# Side-chain swaps in a minibinder for FabZ

The target is 3-hydroxyacyl-[acyl-carrier-protein] dehydratase FabZ, from Bacteria candidate phyla.

Target sequence: MDIDEIKKILPHRSPFLFVDEVLEVSEKRIVAKKNVRSDEYFFAGHFPGEPIMPGVLMVEAIAQAGGVLLLRNRKDAIPLFMAIDKARFRKIVKPGDELILEVELLQDRGRIVKIAGTAKVGGEIACEATILAGIRE

Starting binder sequence: SRRRRLLEQRAAYRIPITRLQQIVRVFRGEAEAGDRDGARFAREAQLQLRFFQRKLAELEAALQ

Folding the sequences together gives this model.
């Protein structure tokens, strides 16, 4: 699934779209990718001379990959953050990194879902989170 | 047209504002519940939110 297909599923656009490609998708799991470019808006001022991706945006990237998983078969649905059970940040992410987003659907109650996700660089976890989301149609 | 392009950009910037407001609320709630990192991440999200709010304000001014 390329970026043009992702844009048909997600309402997010540049500069706040953090899923570039879907590598794998099944009923309950997605593997997606973001190429972390040097010209990303969030490197300006974060930090001068040492560009580092904000940890909170890795959580957003995980959530957007989860959005593709949940919304690919639903029209006009809007995902809403409700809670984050756990968020852990383990590794600095910098320009040139390939961020691999892996998300699993843990619970689907129709309008309320629970997902678990990781963001990895070079096979190592940079961020992991469990997210409770609402789905509004 | 220039106006149509500005209206499209305005719509594109509204989505991250709504999303980041949600993220700020979630991490502020974590901080109030005793998570020491929650306040830091809420502050990070607030900085991202202010960036998009400034961009939206610039677009709104250009549309008048």

All structures are predicted, and all binding outcomes are computed from their interfaces rather than measured.

## Variant 1: Pro16→Phe + Ile23→Met + Gln48→Val

On binder helix 1, Pro16 touches target Phe16 and Ile23 touches target Phe81. On helix 2, Gln48 hydrogen-bonds to target Tyr41 and meets Leu57. Computed binding goes down sharply from the start. No reliable complex emerges, so the cause is unclear.

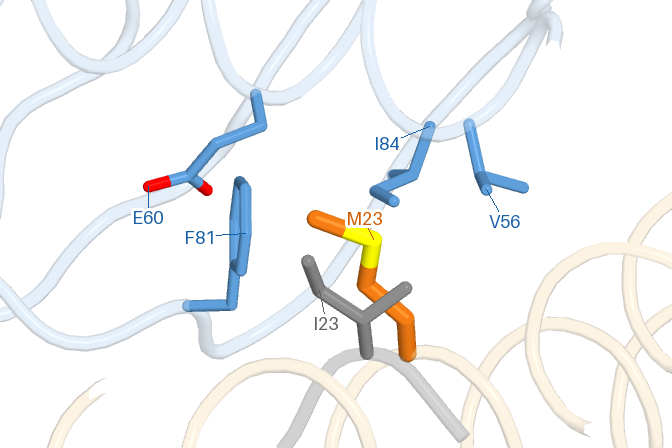
Ile23→Met, with the old side chain gray, the new one orange, and target Val56, Glu60, Phe81 and Ile84 blue. Only one of the repeated predictions is pictured each time, with dashes for its possible hydrogen bonds; only those that persist from model to model count as bonds in the text.

## Variant 2: Pro16→Ala

Binder Pro16 rests against target Phe16. With alanine, the design is predicted to bind far better and becomes the running best. Ala16 keeps that contact, while binder Gln9 gains a hydrogen bond to the target Ser14 backbone, and binder Arg40 and Phe41 reach target Phe89 and Val59, respectively. Proline lacks the amide hydrogen that helices use for bonding, so alanine probably lets helix 1 settle into a better fit.

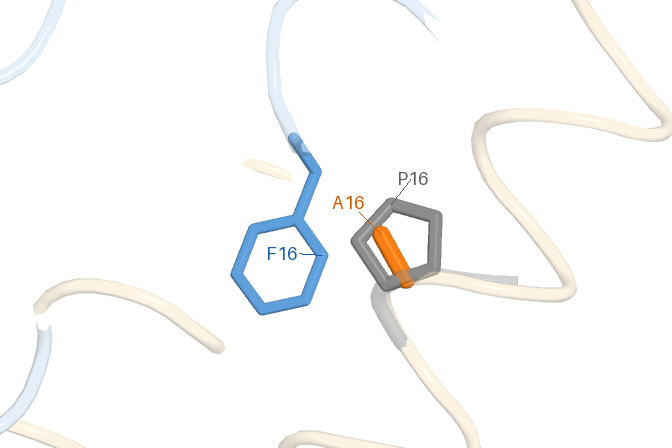
Pro16→Ala beside target Phe16.

## Variant 3: Gln9→Phe

Gln9, on binder helix 1, hydrogen-bonds to the target Ser14 backbone. The swap is expected to reduce affinity. Phenylalanine only grazes that serine, and its ring apparently offers nothing to replace the bond.

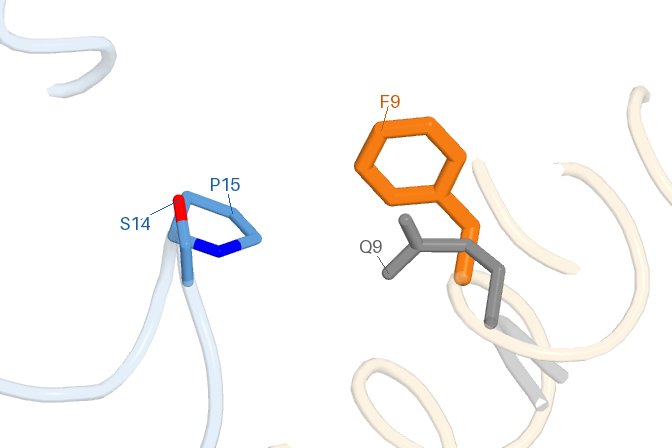
Gln9→Phe with target Ser14 and Pro15.

## Variant 4: Arg19→His

From binder helix 1, Arg19 forms a salt bridge with target Glu60, bonds to the Pro79 backbone and lies against Phe16 and Phe81. Computed binding drops steeply. Histidine touches both rings and target His12, and hydrogen-bonds to Glu60, but the salt bridge and backbone bond disappear. It is probably too short and too seldom charged to replace arginine.

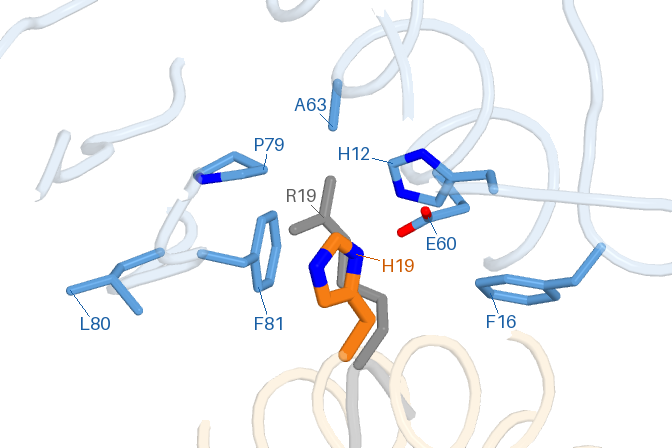
Arg19→His among target His12, Phe16, Glu60, Pro79 and Phe81.

## Variant 5: Ala16→Pro + Val26→Gln + Glu30→Gln

Along binder helix 1, Ala16 meets target Phe16, Val26 covers target Ala83 and Ile84, and Glu30 skims that isoleucine. This variant is predicted to bind worse. Both glutamines bond to the target backbone, but binder Gln9 and Gln22 lose their bonds to it. Given variant 2, the returning proline is the likely burden.

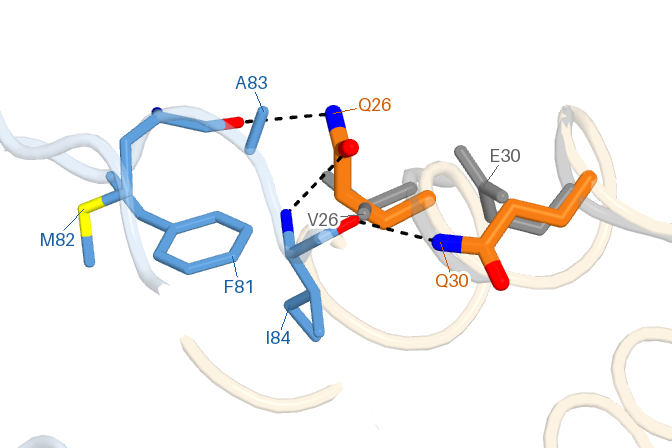
Val26→Gln + Glu30→Gln along target Phe81 to Ile84.

## Variant 6: Asp37→Ile

Asp37, on binder helix 2, lies against target Arg88. Computed binding is essentially unchanged, and the running best stays. Isoleucine brushes target Ala87, and binder Asp35 loses its salt bridge to target Arg88, suggesting that this pairing contributes little.

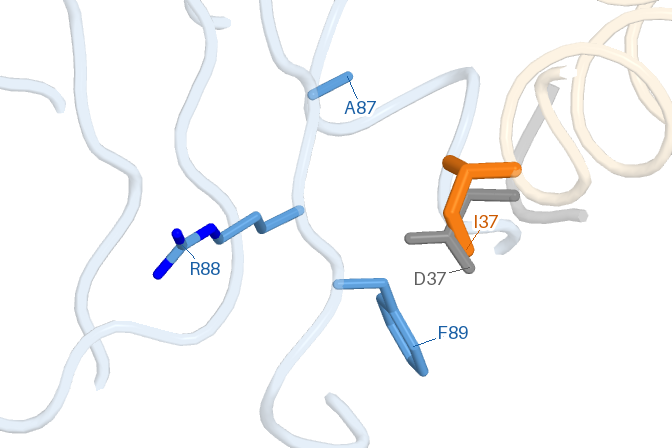
Asp37→Ile near target Ala87, Arg88 and Phe89.

## Variant 7: Glu44→Arg + Gln48→Asn

On binder helix 2, Glu44 bonds to the backbone of target Gly55 and Val56, and Gln48 to target Tyr41. Together the swaps are expected to reduce affinity. Asparagine preserves glutamine's contacts, whereas arginine reaches target His46 but gives up the backbone bonds. Amides at the start of a helix favor hydrogen-bond acceptors, which may make arginine a poor partner here.

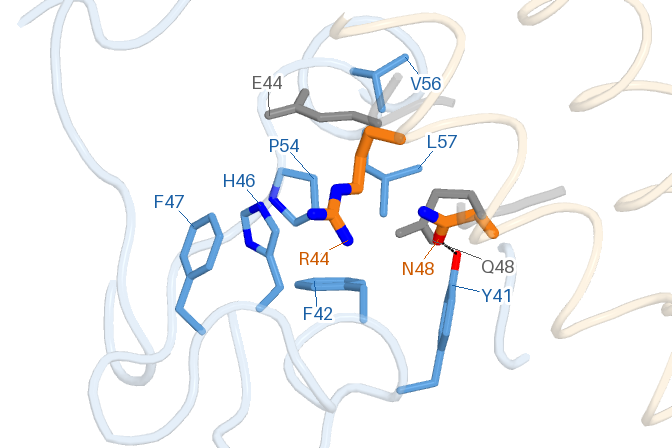
Glu44→Arg + Gln48→Asn with target Tyr41, His46, Pro54, Val56 and Leu57.

## Variant 8: Ile15→Val + Arg19→Lys

On binder helix 1, Ile15 touches target Pro11 and Arg19 pairs with target Glu60. The design is predicted to bind much worse. Valine contacts target Pro11 and His12, and lysine keeps the bond to target Pro79 but misses Glu60. As with histidine, the lost salt bridge is the likely cause, so positive charge alone seems insufficient.

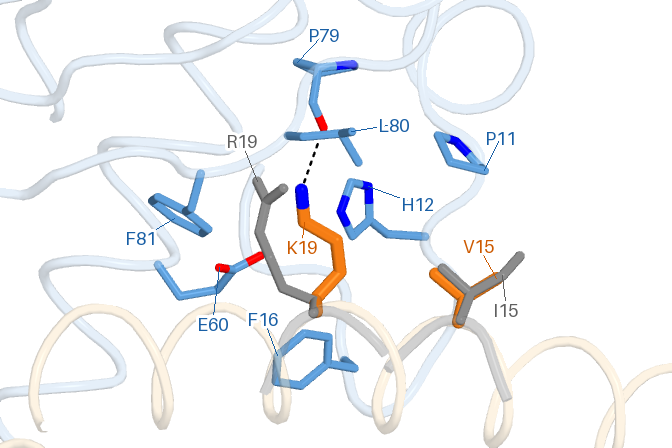
Ile15→Val + Arg19→Lys with target Pro11, His12, Glu60 and Pro79.

## Variant 9: Ala16→Met + Phe27→Ala

Binder Ala16 meets target Phe16, while Phe27, further along helix 1, nestles among target Val56, Val59, Ile84 and Ala87. Computed binding goes far down. Methionine retains the contact at position 16, but Ala27 has no lasting partner. Vacating that hydrophobic patch is plausibly costly, though methionine may share the blame.

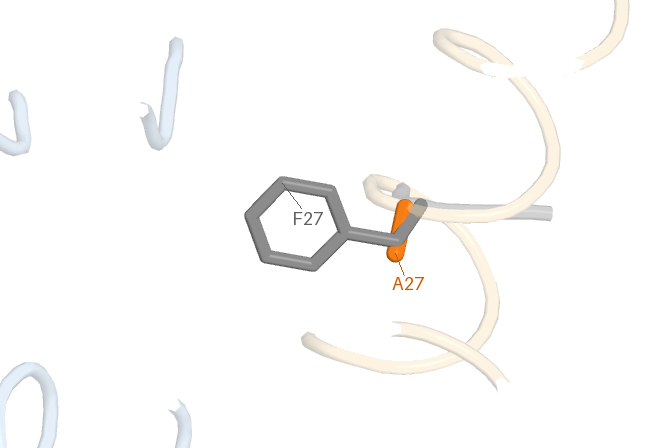
Phe27→Ala, with the old binder laid onto the new pose and no target residue close enough to draw.

## Variant 10: Asp37→Gln + Phe41→Tyr + Phe52→Arg

Binder Asp37 touches target Arg88. Also on helix 2, Phe41 sits between target Gly55, Val56, Val59 and the Ala87–Phe89 strand, and Phe52 covers target Pro15, Phe16 and Tyr41. These swaps are expected to reduce affinity greatly. No dependable placement is found. A hydroxyl or a charge may be unwelcome on these largely nonpolar surfaces, but neither is tested alone.

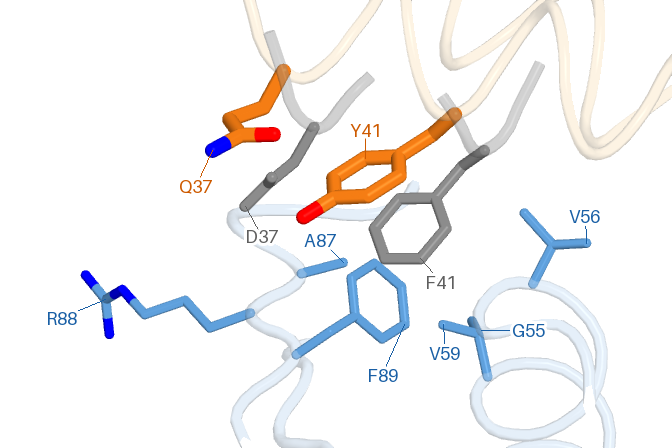
Asp37→Gln + Phe41→Tyr with target Gly55, Val56, Val59 and Ala87 to Phe89.

## Variant 11: Arg19→Ser + Gln48→Phe + Phe51→Trp

Binder Arg19 pairs with target Glu60, while Gln48 and Phe51 on helix 2 both touch target Tyr41. Much worse binding is predicted. The new rings spread further, Phe48 to target Phe42, Pro54 and Val56, and Trp51 to target Pro15. However, the Glu60 salt bridge and Tyr41 hydrogen bond vanish, which probably outweighs the added packing.

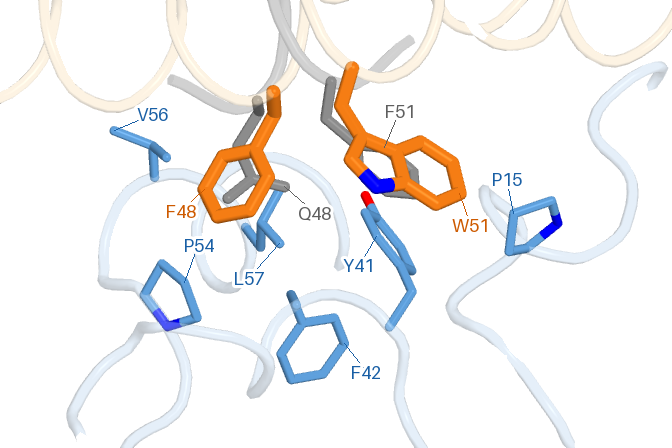
Gln48→Phe + Phe51→Trp with target Pro15, Tyr41, Phe42, Pro54 and Val56.

## Variant 12: Ile15→Val + Gln48→Tyr + Phe52→Lys

Binder Ile15 touches target Pro11, and binder Gln48 and Phe52 both meet target Tyr41. Computed binding falls heavily. The pose is too uncertain to read, so crowding at position 48 and lost aromatic packing at 52 remain guesses.

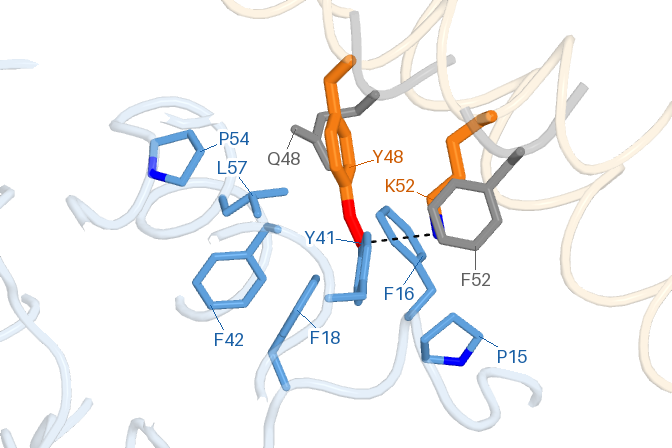
Gln48→Tyr + Phe52→Lys with target Pro15, Phe16, Tyr41 and Leu57.

## Variant 13: Gln9→Ile + Leu20→Phe + Glu44→Gln

Binder Gln9 and Glu44 bond to the target backbone, and Leu20 on helix 1 leans on target Phe16. The combination is predicted to bind far worse. Ile9 has no stable contact, Phe20 adds target Leu57, and Gln44 keeps the backbone bonds. Binder Phe27 loses packing against target Val56, as does binder Gln48 against target Tyr41. The bulkier Phe20 may displace these neighbors, compounding the loss at position 9.

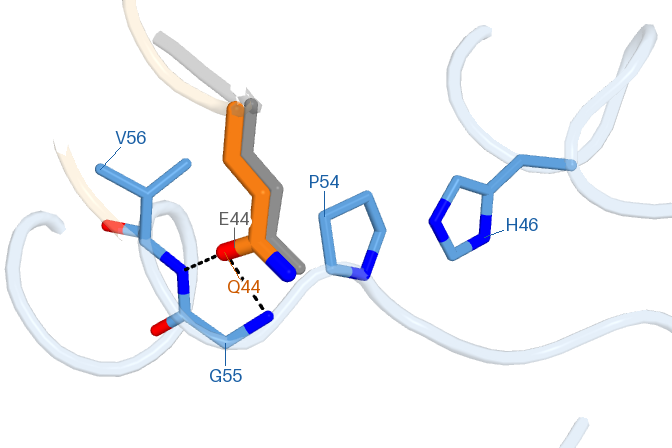
Glu44→Gln with target His46, Pro54, Gly55 and Val56.

## Variant 14: Arg40→Met + Phe51→Tyr

On binder helix 2, Arg40 rests on target Phe89 and Phe51 on target Tyr41. Computed binding goes up, and both swaps join Ala16 in the running best. Each new residue keeps the same partner, and binder Arg36 approaches the like-charged target Arg88. These contacts do not explain the gain.

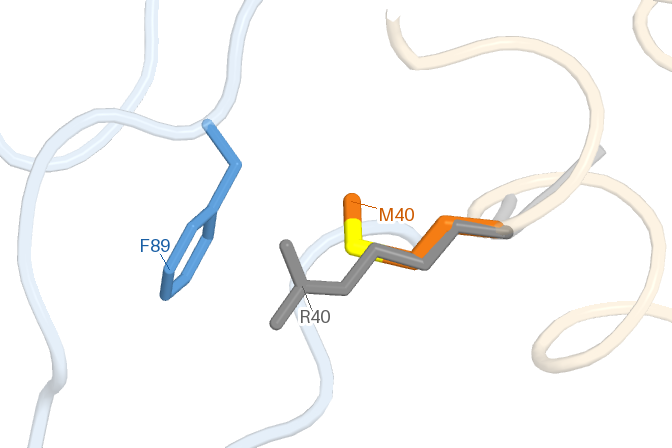
Arg40→Met beside target Phe89.

## Variant 15: Ile15→Val + Ala16→Met + Gln48→Phe

Binder Ile15, Ala16 and Gln48 contact target Pro11, Phe16 and Tyr41, respectively. A large reduction in affinity is expected. The binder has no trustworthy pose, though extra bulk at positions 16 and 48 also accompanies earlier declines.

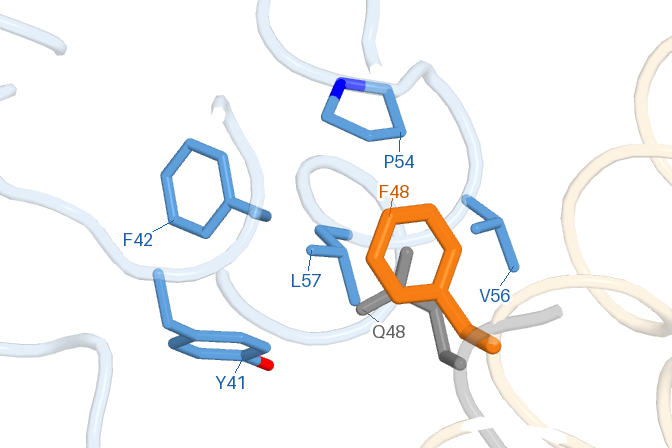
Gln48→Phe with target Tyr41, Phe42, Pro54, Val56 and Leu57.

## Variant 16: Ile23→Tyr + Glu30→Gln + Met40→Arg

Binder Ile23 touches target Glu60 and Phe81, Glu30 skims target Ile84, and Met40 rests on target Phe89. The swaps are expected to enhance affinity, giving a new running best. Tyr23 extends to target Val56, Val59 and Ile84 and hydrogen-bonds to Glu60. Gln30 bonds to the target Ile84 backbone, Arg40 keeps target Phe89, and binder Gln22 loses its backbone bond. Tyrosine plausibly helps by filling hydrophobic space while offering the acid a hydroxyl, but its share is not isolated.

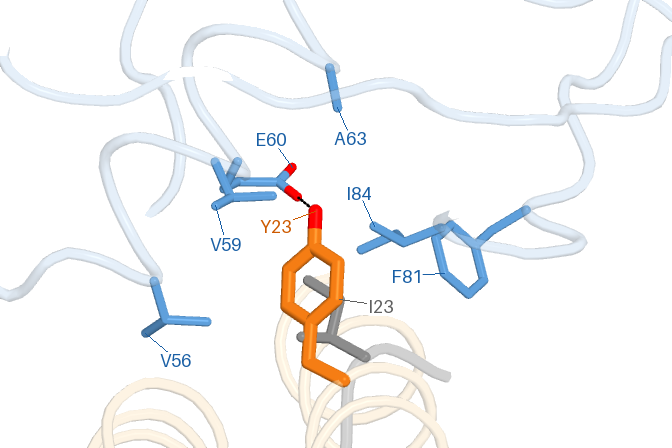
Ile23→Tyr among target Val56, Val59, Glu60, Phe81 and Ile84.

## The resulting design

Variant 16 is the overall best and is predicted to bind far better than the start. It carries Pro16→Ala + Ile23→Tyr + Glu30→Gln + Phe51→Tyr.

Final sequence: SRRRRLLEQRAAYRIAITRLQQYVRVFRGQAEAGDRDGARFAREAQLQLRYFQRKLAELEAALQ

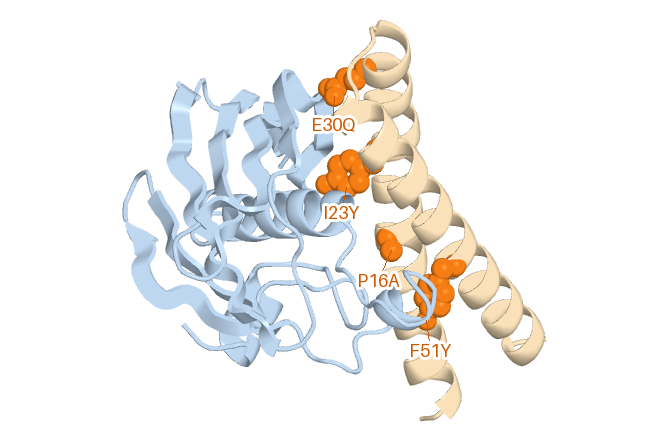
The whole final complex, with the target pale blue, the binder pale orange and side chains that differ from the start as orange spheres.

## What FabZ wants from a binder

The predictions most clearly favor alanine over proline at binder position 16, and arginine at 19 to pair with target Glu60. A single swap also supports Gln9, which bonds to the target backbone.

Combined swaps give less direct support to the rest. They favor binder Phe27, Phe41 and Phe52 on hydrophobic patches, Tyr23 reaching target Glu60, and Tyr51 beside target Tyr41. They also favor polar side chains where hydrogen bonds are available: binder Gln30 and Glu44 at the target backbone, and Gln48 at target Tyr41. Binder positions 37 and 40 appear tolerant.

The predictions disfavor breaking the Glu60 salt bridge, replacing the anchoring phenylalanines with small or more polar residues, and trading hydrogen bonds at binder positions 9 or 48 for hydrophobic bulk.